Side-chain swaps in a nanobody modelled against a Bacillota hydrogenase

Target, a hydrogenase from Bacillota: MRREKVVVLGCGNLLAGDDGVGIEVLRRLEEEGVPPGVALVEAGAPGLGLLDFMVGAERVVIVDAVAGGGPPGEVVRWREEEIPAVRGRALTVHDVGIREALAWGRRAAPGAMPREVVVIGIRVAGTEAWHMGLSPAVAAAVPEAARRVRAEIERRPGAS

Starting nanobody, with both chains numbered sequentially: QVQLQESGGGLVQAGGSLRLSCAASGTTVSNKNMGWYRQAPGKERELVAGISGSGSTKYADSVKGRFTISRDNAKNTVYLQMNSLKPEDTAVYYCAVQAPRSPRSRIAYVYWGQGTQVTVSS

Predicted structure:
Amino acid sequence: MRREKVVVLGCGNLLAGDDGVGIEVLRRLEEEGVPPGVALVEAGAPGLGLLDFMVGAERVVIVDAVAGGGPPGEVVRWREEEIPAVRGRALTVHDVGIREALAWGRRAAPGAMPREVVVIGIRVAGTEAWHMGLSPAVAAAVPEAARRVRAEIERRPGAS
Amino acid sequence: QVQLQESGGGLVQAGGSLRLSCAASGTTVSNKNMGWYRQAPGKERELVAGISGSGSTKYADSVKGRFTISRDNAKNTVYLQMNSLKPEDTAVYYCAVQAPRSPRSRIAYVYWGQGTQVTVSS
């Protein structure tokens, strides 16, 4: 398998309502298709295990639910240094915060880490959603989130 | 092909206990998000208990302190220990797993078992 230029990592728990939004964005991107050199990957491992999906990638785009900070369905973009400390939600693979995992990887294996990491976050009401499927506001955000991920895929490193 | 088979349901008196089992094939249960849901007649299916790939657990408020989800990787099985059962726990209980559909896709889907009936008599 060829080394990937961009890896899009979808995070989340489809069994926990809006926490599944990152995976739903990946499904949409897969249906639409992505260019050669781009991989769509579900990150199923615990927080530090997320790093295993980044090895060998030039750039990584993480797609994930983000609790708080704005109305549900808002799509946000964070550069690596802008990622807030986010405590994991129950039933999700990202119980360890993305920021903390990346910092650890940069300290422990700097040469293996990608040159750039960007997060496309979808705001959720966030806690204790005990139903399958996305809330209407979060479901409505999936097309925009997918467009924002495509913009990252097409962006040249360092241009923004 | 991912398949899930529930077992361990049945009729039990209020205050009793049952242990449900969910045997998986076509995937491993380790490092997977899995859960137990239930559906009573005329109601929507609701999450009862979940266990994340990292081992974190979560419970519906109605079952906290009474139900325990656990995973046995060697047997490729997830369990739901149900204690102090109440008539309101009567439902069909379903196991679910978030697992990839194919190696090439790597995009996860939710797979369901066929369900096992739990009936709690007063």

All structures and binding outcomes described here are computed predictions rather than measurements.

The first mutant is p.Ser56Asn/p.Ile107Trp. The binder's Ser56, in CDR2, has no lasting contact, while Ile107, in CDR3, rests against target Leu26, Arg27, Glu30 and Leu40. The mutant scores below the starting sequence and cannot be placed reliably on the target. Tryptophan may be too bulky for this largely helical site, though the two swaps cannot be judged separately.

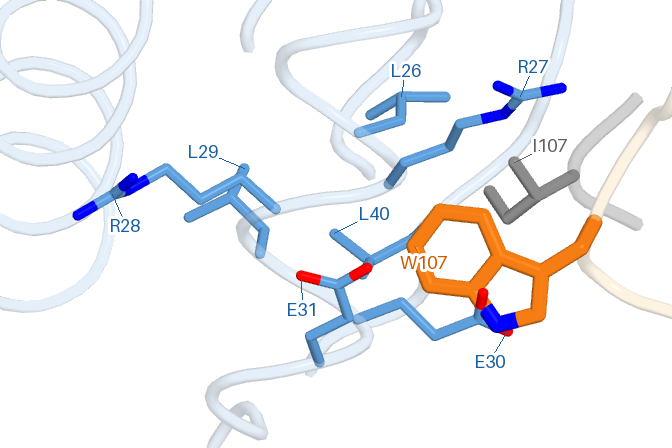
The p.Ile107Trp swap, overlaid on the parent pose near target Leu26, Arg27, Glu30 and Leu40, with the old side chain gray, the new one orange and target residues blue. In every panel, a dashed line is a polar contact in that particular model; a bond that most other predictions lack is treated as absent in the text.

In p.Lys58Asn, the swap removes a CDR2 lysine that lies against target Glu128 and Trp130 and forms a salt bridge with the glutamate. Predicted binding is about the same, and the parent sequence stays. Asparagine keeps the Trp130 contact and hydrogen-bonds to the Glu128 backbone, so the salt bridge appears dispensable.

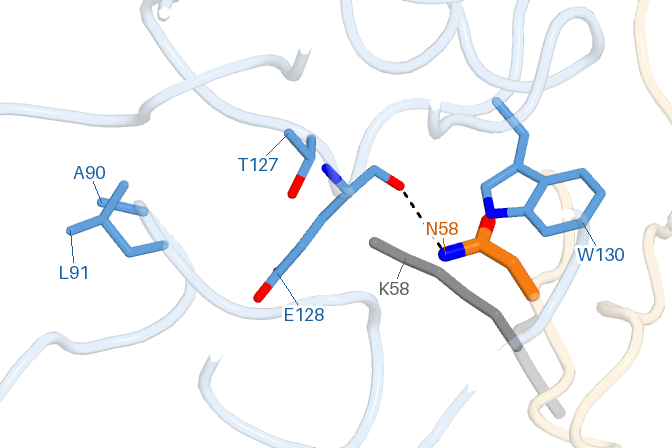
The p.Lys58Asn swap beside target Glu128 and Trp130.

The mutant p.Lys58Gly/p.Gln98Ser pairs that position with Gln98 in CDR3. This glutamine touches target Leu14 and hydrogen-bonds to Glu42 and to the backbone of Gly12 and Leu14. The pair is expected to hurt badly, and no dependable pose emerges. Serine is probably too short to span these partners, but the loss of the side chain at 58 may also matter.

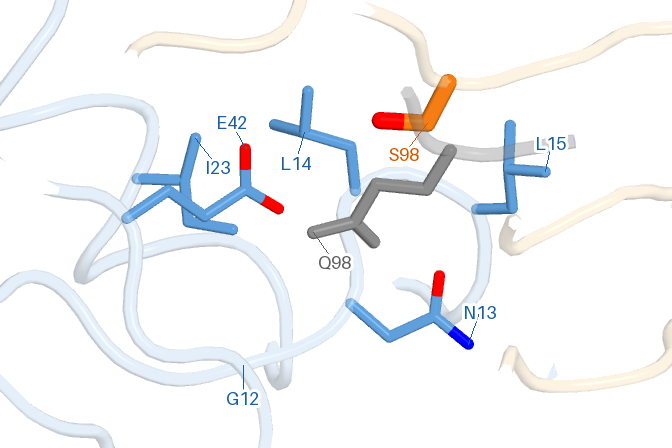
The p.Gln98Ser swap among target Gly12, Leu14 and Glu42.

Next, p.Lys58Asn/p.Tyr109Lys combines the earlier asparagine swap with the replacement of a CDR3 tyrosine that leans on target Arg27. It comes out ahead in the prediction and becomes the parent sequence. Asn58 touches Trp130, and Lys109 only grazes target Leu14. Elsewhere, the binder's Ala108 gains a backbone hydrogen bond to Glu42, and its Arg101 settles against Arg27 despite their like charges. Since p.Lys58Asn alone is neutral, the gain probably depends on the swap at 109, which may let CDR3 sit differently.

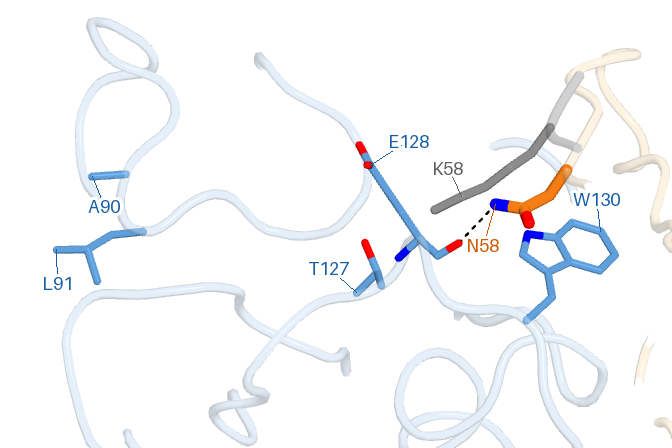
The p.Lys58Asn swap near target Thr127, Glu128 and Trp130.

With p.Gly50Ser, a side chain is added where CDR2 just brushes target Trp130. Predicted binding is weaker. The serine finds no stable partner, and the contacts offer no clear explanation.

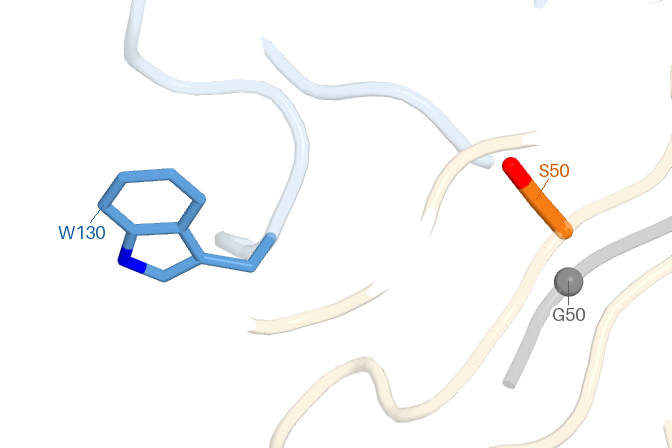
The p.Gly50Ser swap with target Trp130.

The mutant p.Asn33Lys/p.Asn58Gly alters a CDR1 asparagine that touches and hydrogen-bonds to target Asn13, along with the CDR2 asparagine beside Trp130. It scores far below the parent sequence, and its position on the target is uncertain. A long, charged lysine may fit poorly by Asn13, and glycine offers Trp130 little surface, so either could be responsible.

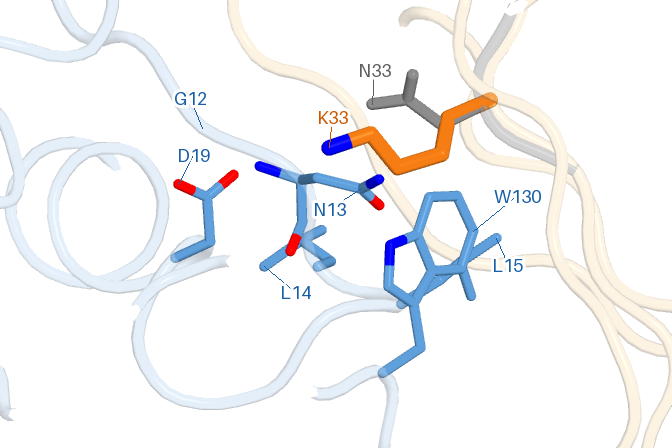
The p.Asn33Lys swap, overlaid on the parent pose near target Gly12, Asn13 and Leu15.

In p.Ile107Asn, a polar amide replaces the isoleucine nestled against target Leu26, Arg27, Glu30 and Leu40. Predicted binding is much weaker, with no trustworthy pose. The leucines and the aliphatic stems of the charged residues probably need a nonpolar partner, whereas asparagine would give up water here for little return.

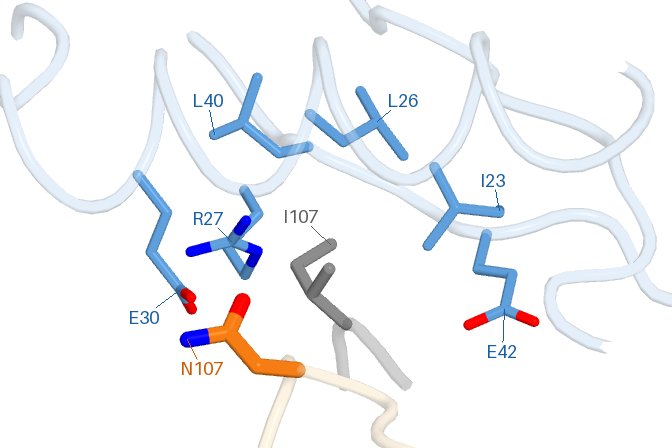
The p.Ile107Asn swap, overlaid on the parent pose near target Leu26, Arg27, Glu30 and Leu40.

The swap p.Gln98Leu removes the amide that bonds to target Gly12, Leu14 and Glu42. This mutant comes out far behind in the prediction and adopts no well-defined position. Leucine cannot form side-chain hydrogen bonds and would likely leave those polar groups unsatisfied. Together with the serine mutant, this suggests that the site needs both reach and polarity.

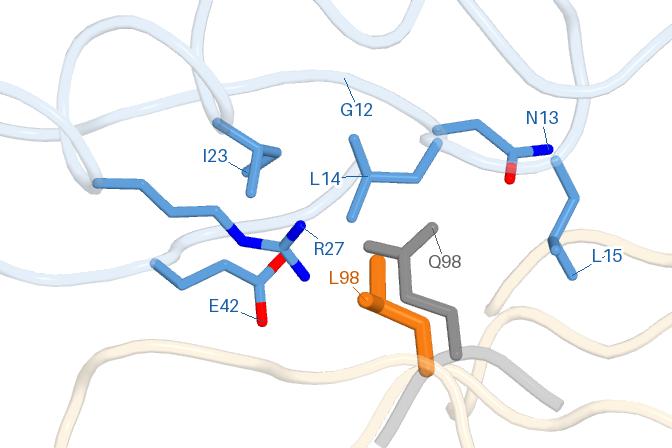
The p.Gln98Leu swap among target Gly12, Leu14 and Glu42.

The mutant p.Val110Arg changes a CDR3 valine that sits against target Leu14, Leu15 and Met132. It is expected to hurt severely. Arginine touches Leu15 and hydrogen-bonds to the Leu14 backbone, while the binder's framework Arg45 now meets Met132. The new bond probably cannot repay the cost of putting a large, charged group on a hydrophobic patch.

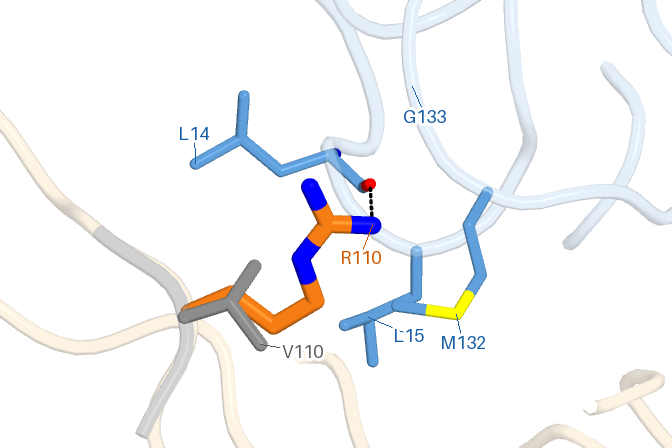
The p.Val110Arg swap beside target Leu14, Leu15 and Met132.

In p.Asn58Gly/p.Arg101Tyr, the outgoing residues are the asparagine against target Trp130 and the CDR3 arginine against target Arg27. The mutant scores below the parent sequence. Gly58 scarcely reaches Trp130, and Tyr101 makes no persistent contact. Relief from like-charge repulsion seems not to make up for the surface lost at the two sites.

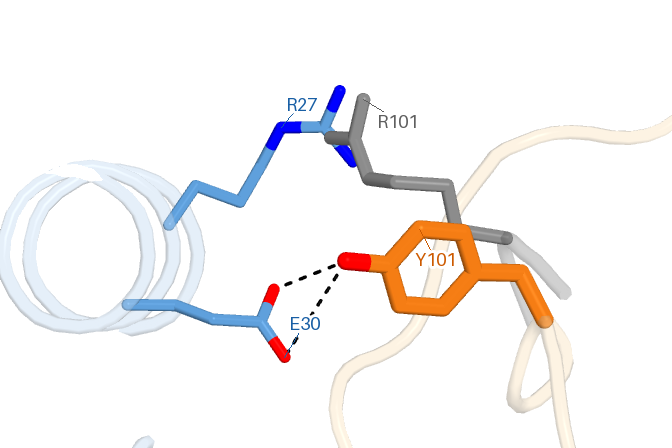
The p.Arg101Tyr swap with target Arg27 and Glu30.

The swap p.Ala108Leu enlarges a CDR3 residue whose backbone bonds to target Glu42. Predicted binding is weaker. Leu108 keeps that bond, presses against Glu42 and adds a backbone bond to Arg27. The binder also gains hydrogen bonds from Ser54 to target Asp95 and from the Arg106 backbone to that of Glu42. However, Gln98 loses its bond to Glu42, and Arg101 leaves Arg27. The extra bulk probably shifts the loop, trading existing contacts for less useful ones.

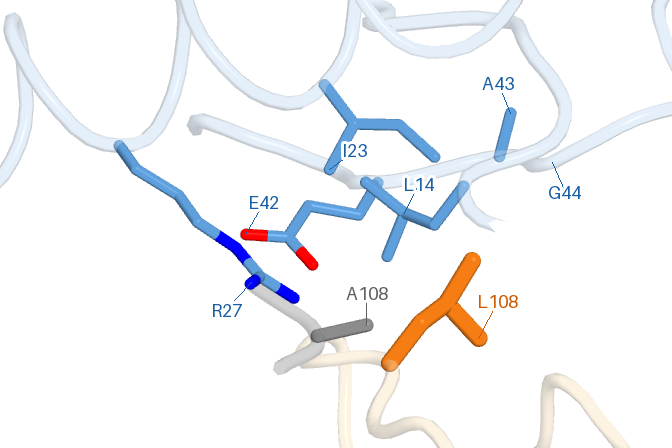
The p.Ala108Leu swap near target Leu14, Arg27 and Glu42.

With p.Ala108Arg, the same alanine beside target Glu42 gives way to a long, positive side chain. The mutant falls far behind in the prediction and yields no credible pose. Although arginine could in principle pair with the glutamate, there seems to be too little room.

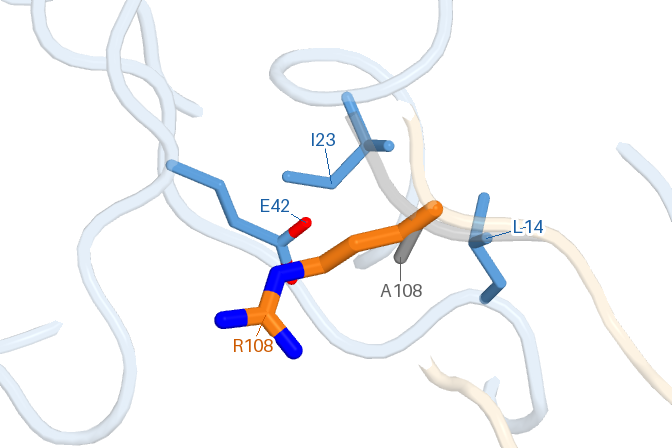
The p.Ala108Arg swap, overlaid on the parent pose near target Leu14, Ile23 and Glu42.

The mutant p.Asn33His replaces the CDR1 residue that hydrogen-bonds to target Asn13. It scores level with the parent sequence, which is retained. Histidine still touches Asn13 but makes no hydrogen bond, suggesting that a compact polar neighbor is enough.

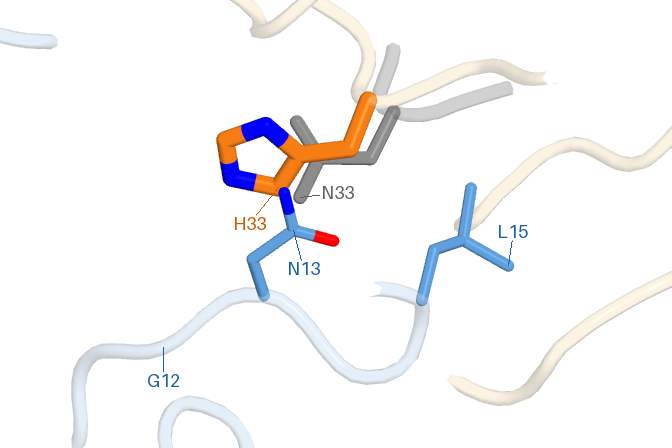
The p.Asn33His swap beside target Gly12, Asn13 and Leu15.

In p.Ser52Tyr/p.Ser105Asp, the CDR2 serine has no regular partner, while the CDR3 serine hydrogen-bonds to target Glu30. Predicted binding is far weaker. Tyr52 reaches target Asn13 and Trp130, hydrogen-bonding to the latter, and Ala108 now touches Glu42. But Asp105 puts a negative charge next to Glu30, and the binder's Arg101 and Ile107 both lose touch with Arg27. Repulsion may push CDR3 off the helix, although the tyrosine could also disturb the fit.

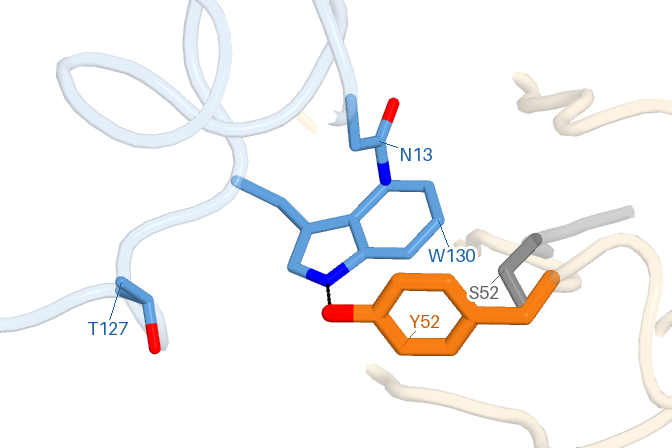
The p.Ser52Tyr swap near target Asn13, Thr127 and Trp130.

The swap p.Ala108Gly removes the methyl group from the residue whose backbone meets target Glu42. It is expected to help, and this mutant becomes the parent sequence. The backbone bond persists, though the binder's Val110 no longer touches target Met132. No new contact explains the gain. Given the leucine and arginine results, glycine may relieve crowding or allow a more comfortable backbone conformation.

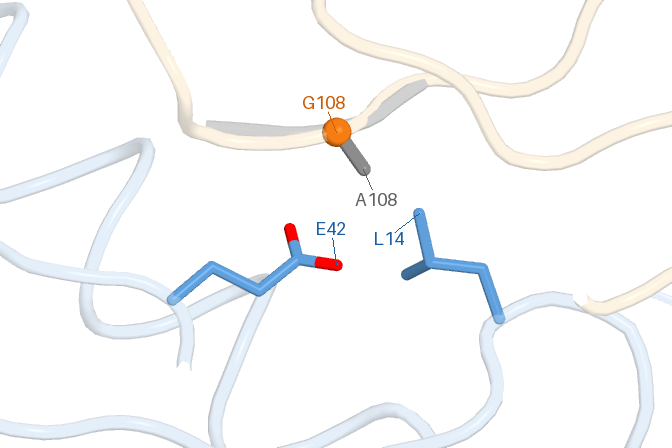
The p.Ala108Gly swap beside target Leu14 and Glu42.

The mutant p.Arg101His/p.Arg106Ser replaces two CDR3 arginines, the first lying against target Arg27 and the second only skimming Glu42. It scores above the parent sequence and is carried forward. His101 touches and hydrogen-bonds to target Glu30, and Ser106 bonds to the Glu42 backbone. The gain plausibly comes from these bonds and the removal of a like-charge pairing, but neither swap can be credited alone.

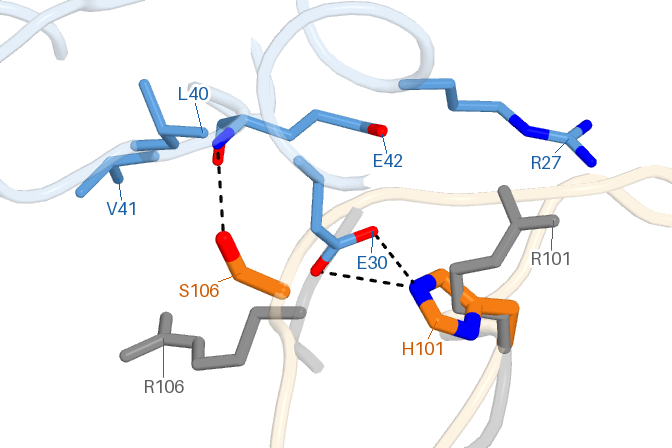
The p.Arg101His/p.Arg106Ser swaps near target Arg27, Glu30 and Glu42.

This is the best design overall, with a confidently modelled interface and much stronger predicted binding than the start. It carries p.Lys58Asn/p.Arg101His/p.Arg106Ser/p.Ala108Gly/p.Tyr109Lys.

Final nanobody: QVQLQESGGGLVQAGGSLRLSCAASGTTVSNKNMGWYRQAPGKERELVAGISGSGSTNYADSVKGRFTISRDNAKNTVYLQMNSLKPEDTAVYYCAVQAPHSPRSSIGKVYWGQGTQVTVSS

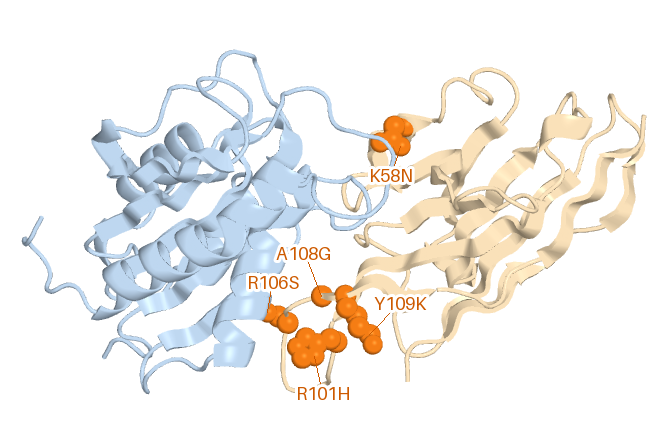
The whole final complex, with the target pale blue, the binder pale orange and side chains that differ from the start as orange spheres.

Against this target, the predictions favor an interface carried mainly by CDR3. Binder position 98 calls for glutamine, long and polar enough to link target Gly12, Leu14 and Glu42. Positions 107 and 110 suit branched nonpolar residues, with isoleucine on the helix around target Leu26 and valine against Leu14 and Leu15. Glycine fares best at 108, where the backbone does the bonding. The favored sequence also has histidine at 101 and serine at 105 bonding to Glu30, serine at 106 bonding to the Glu42 backbone, and lysine rather than tyrosine at 109.

Outside CDR3, the binder's framework Tyr37, Leu47 and Trp112, none of them varied here, cover target Leu15, Trp130 and Met132. The predictions accept asparagine or histidine at 33 and lysine or asparagine at 58, and prefer glycine to serine at 50. They disfavor bulk at 108, leucine at 98, and polar or charged replacements at 107 and 110. Less certainly, because these came in paired swaps, they also argue against tryptophan at 107, glycine at 58 and an acidic residue facing target Glu30.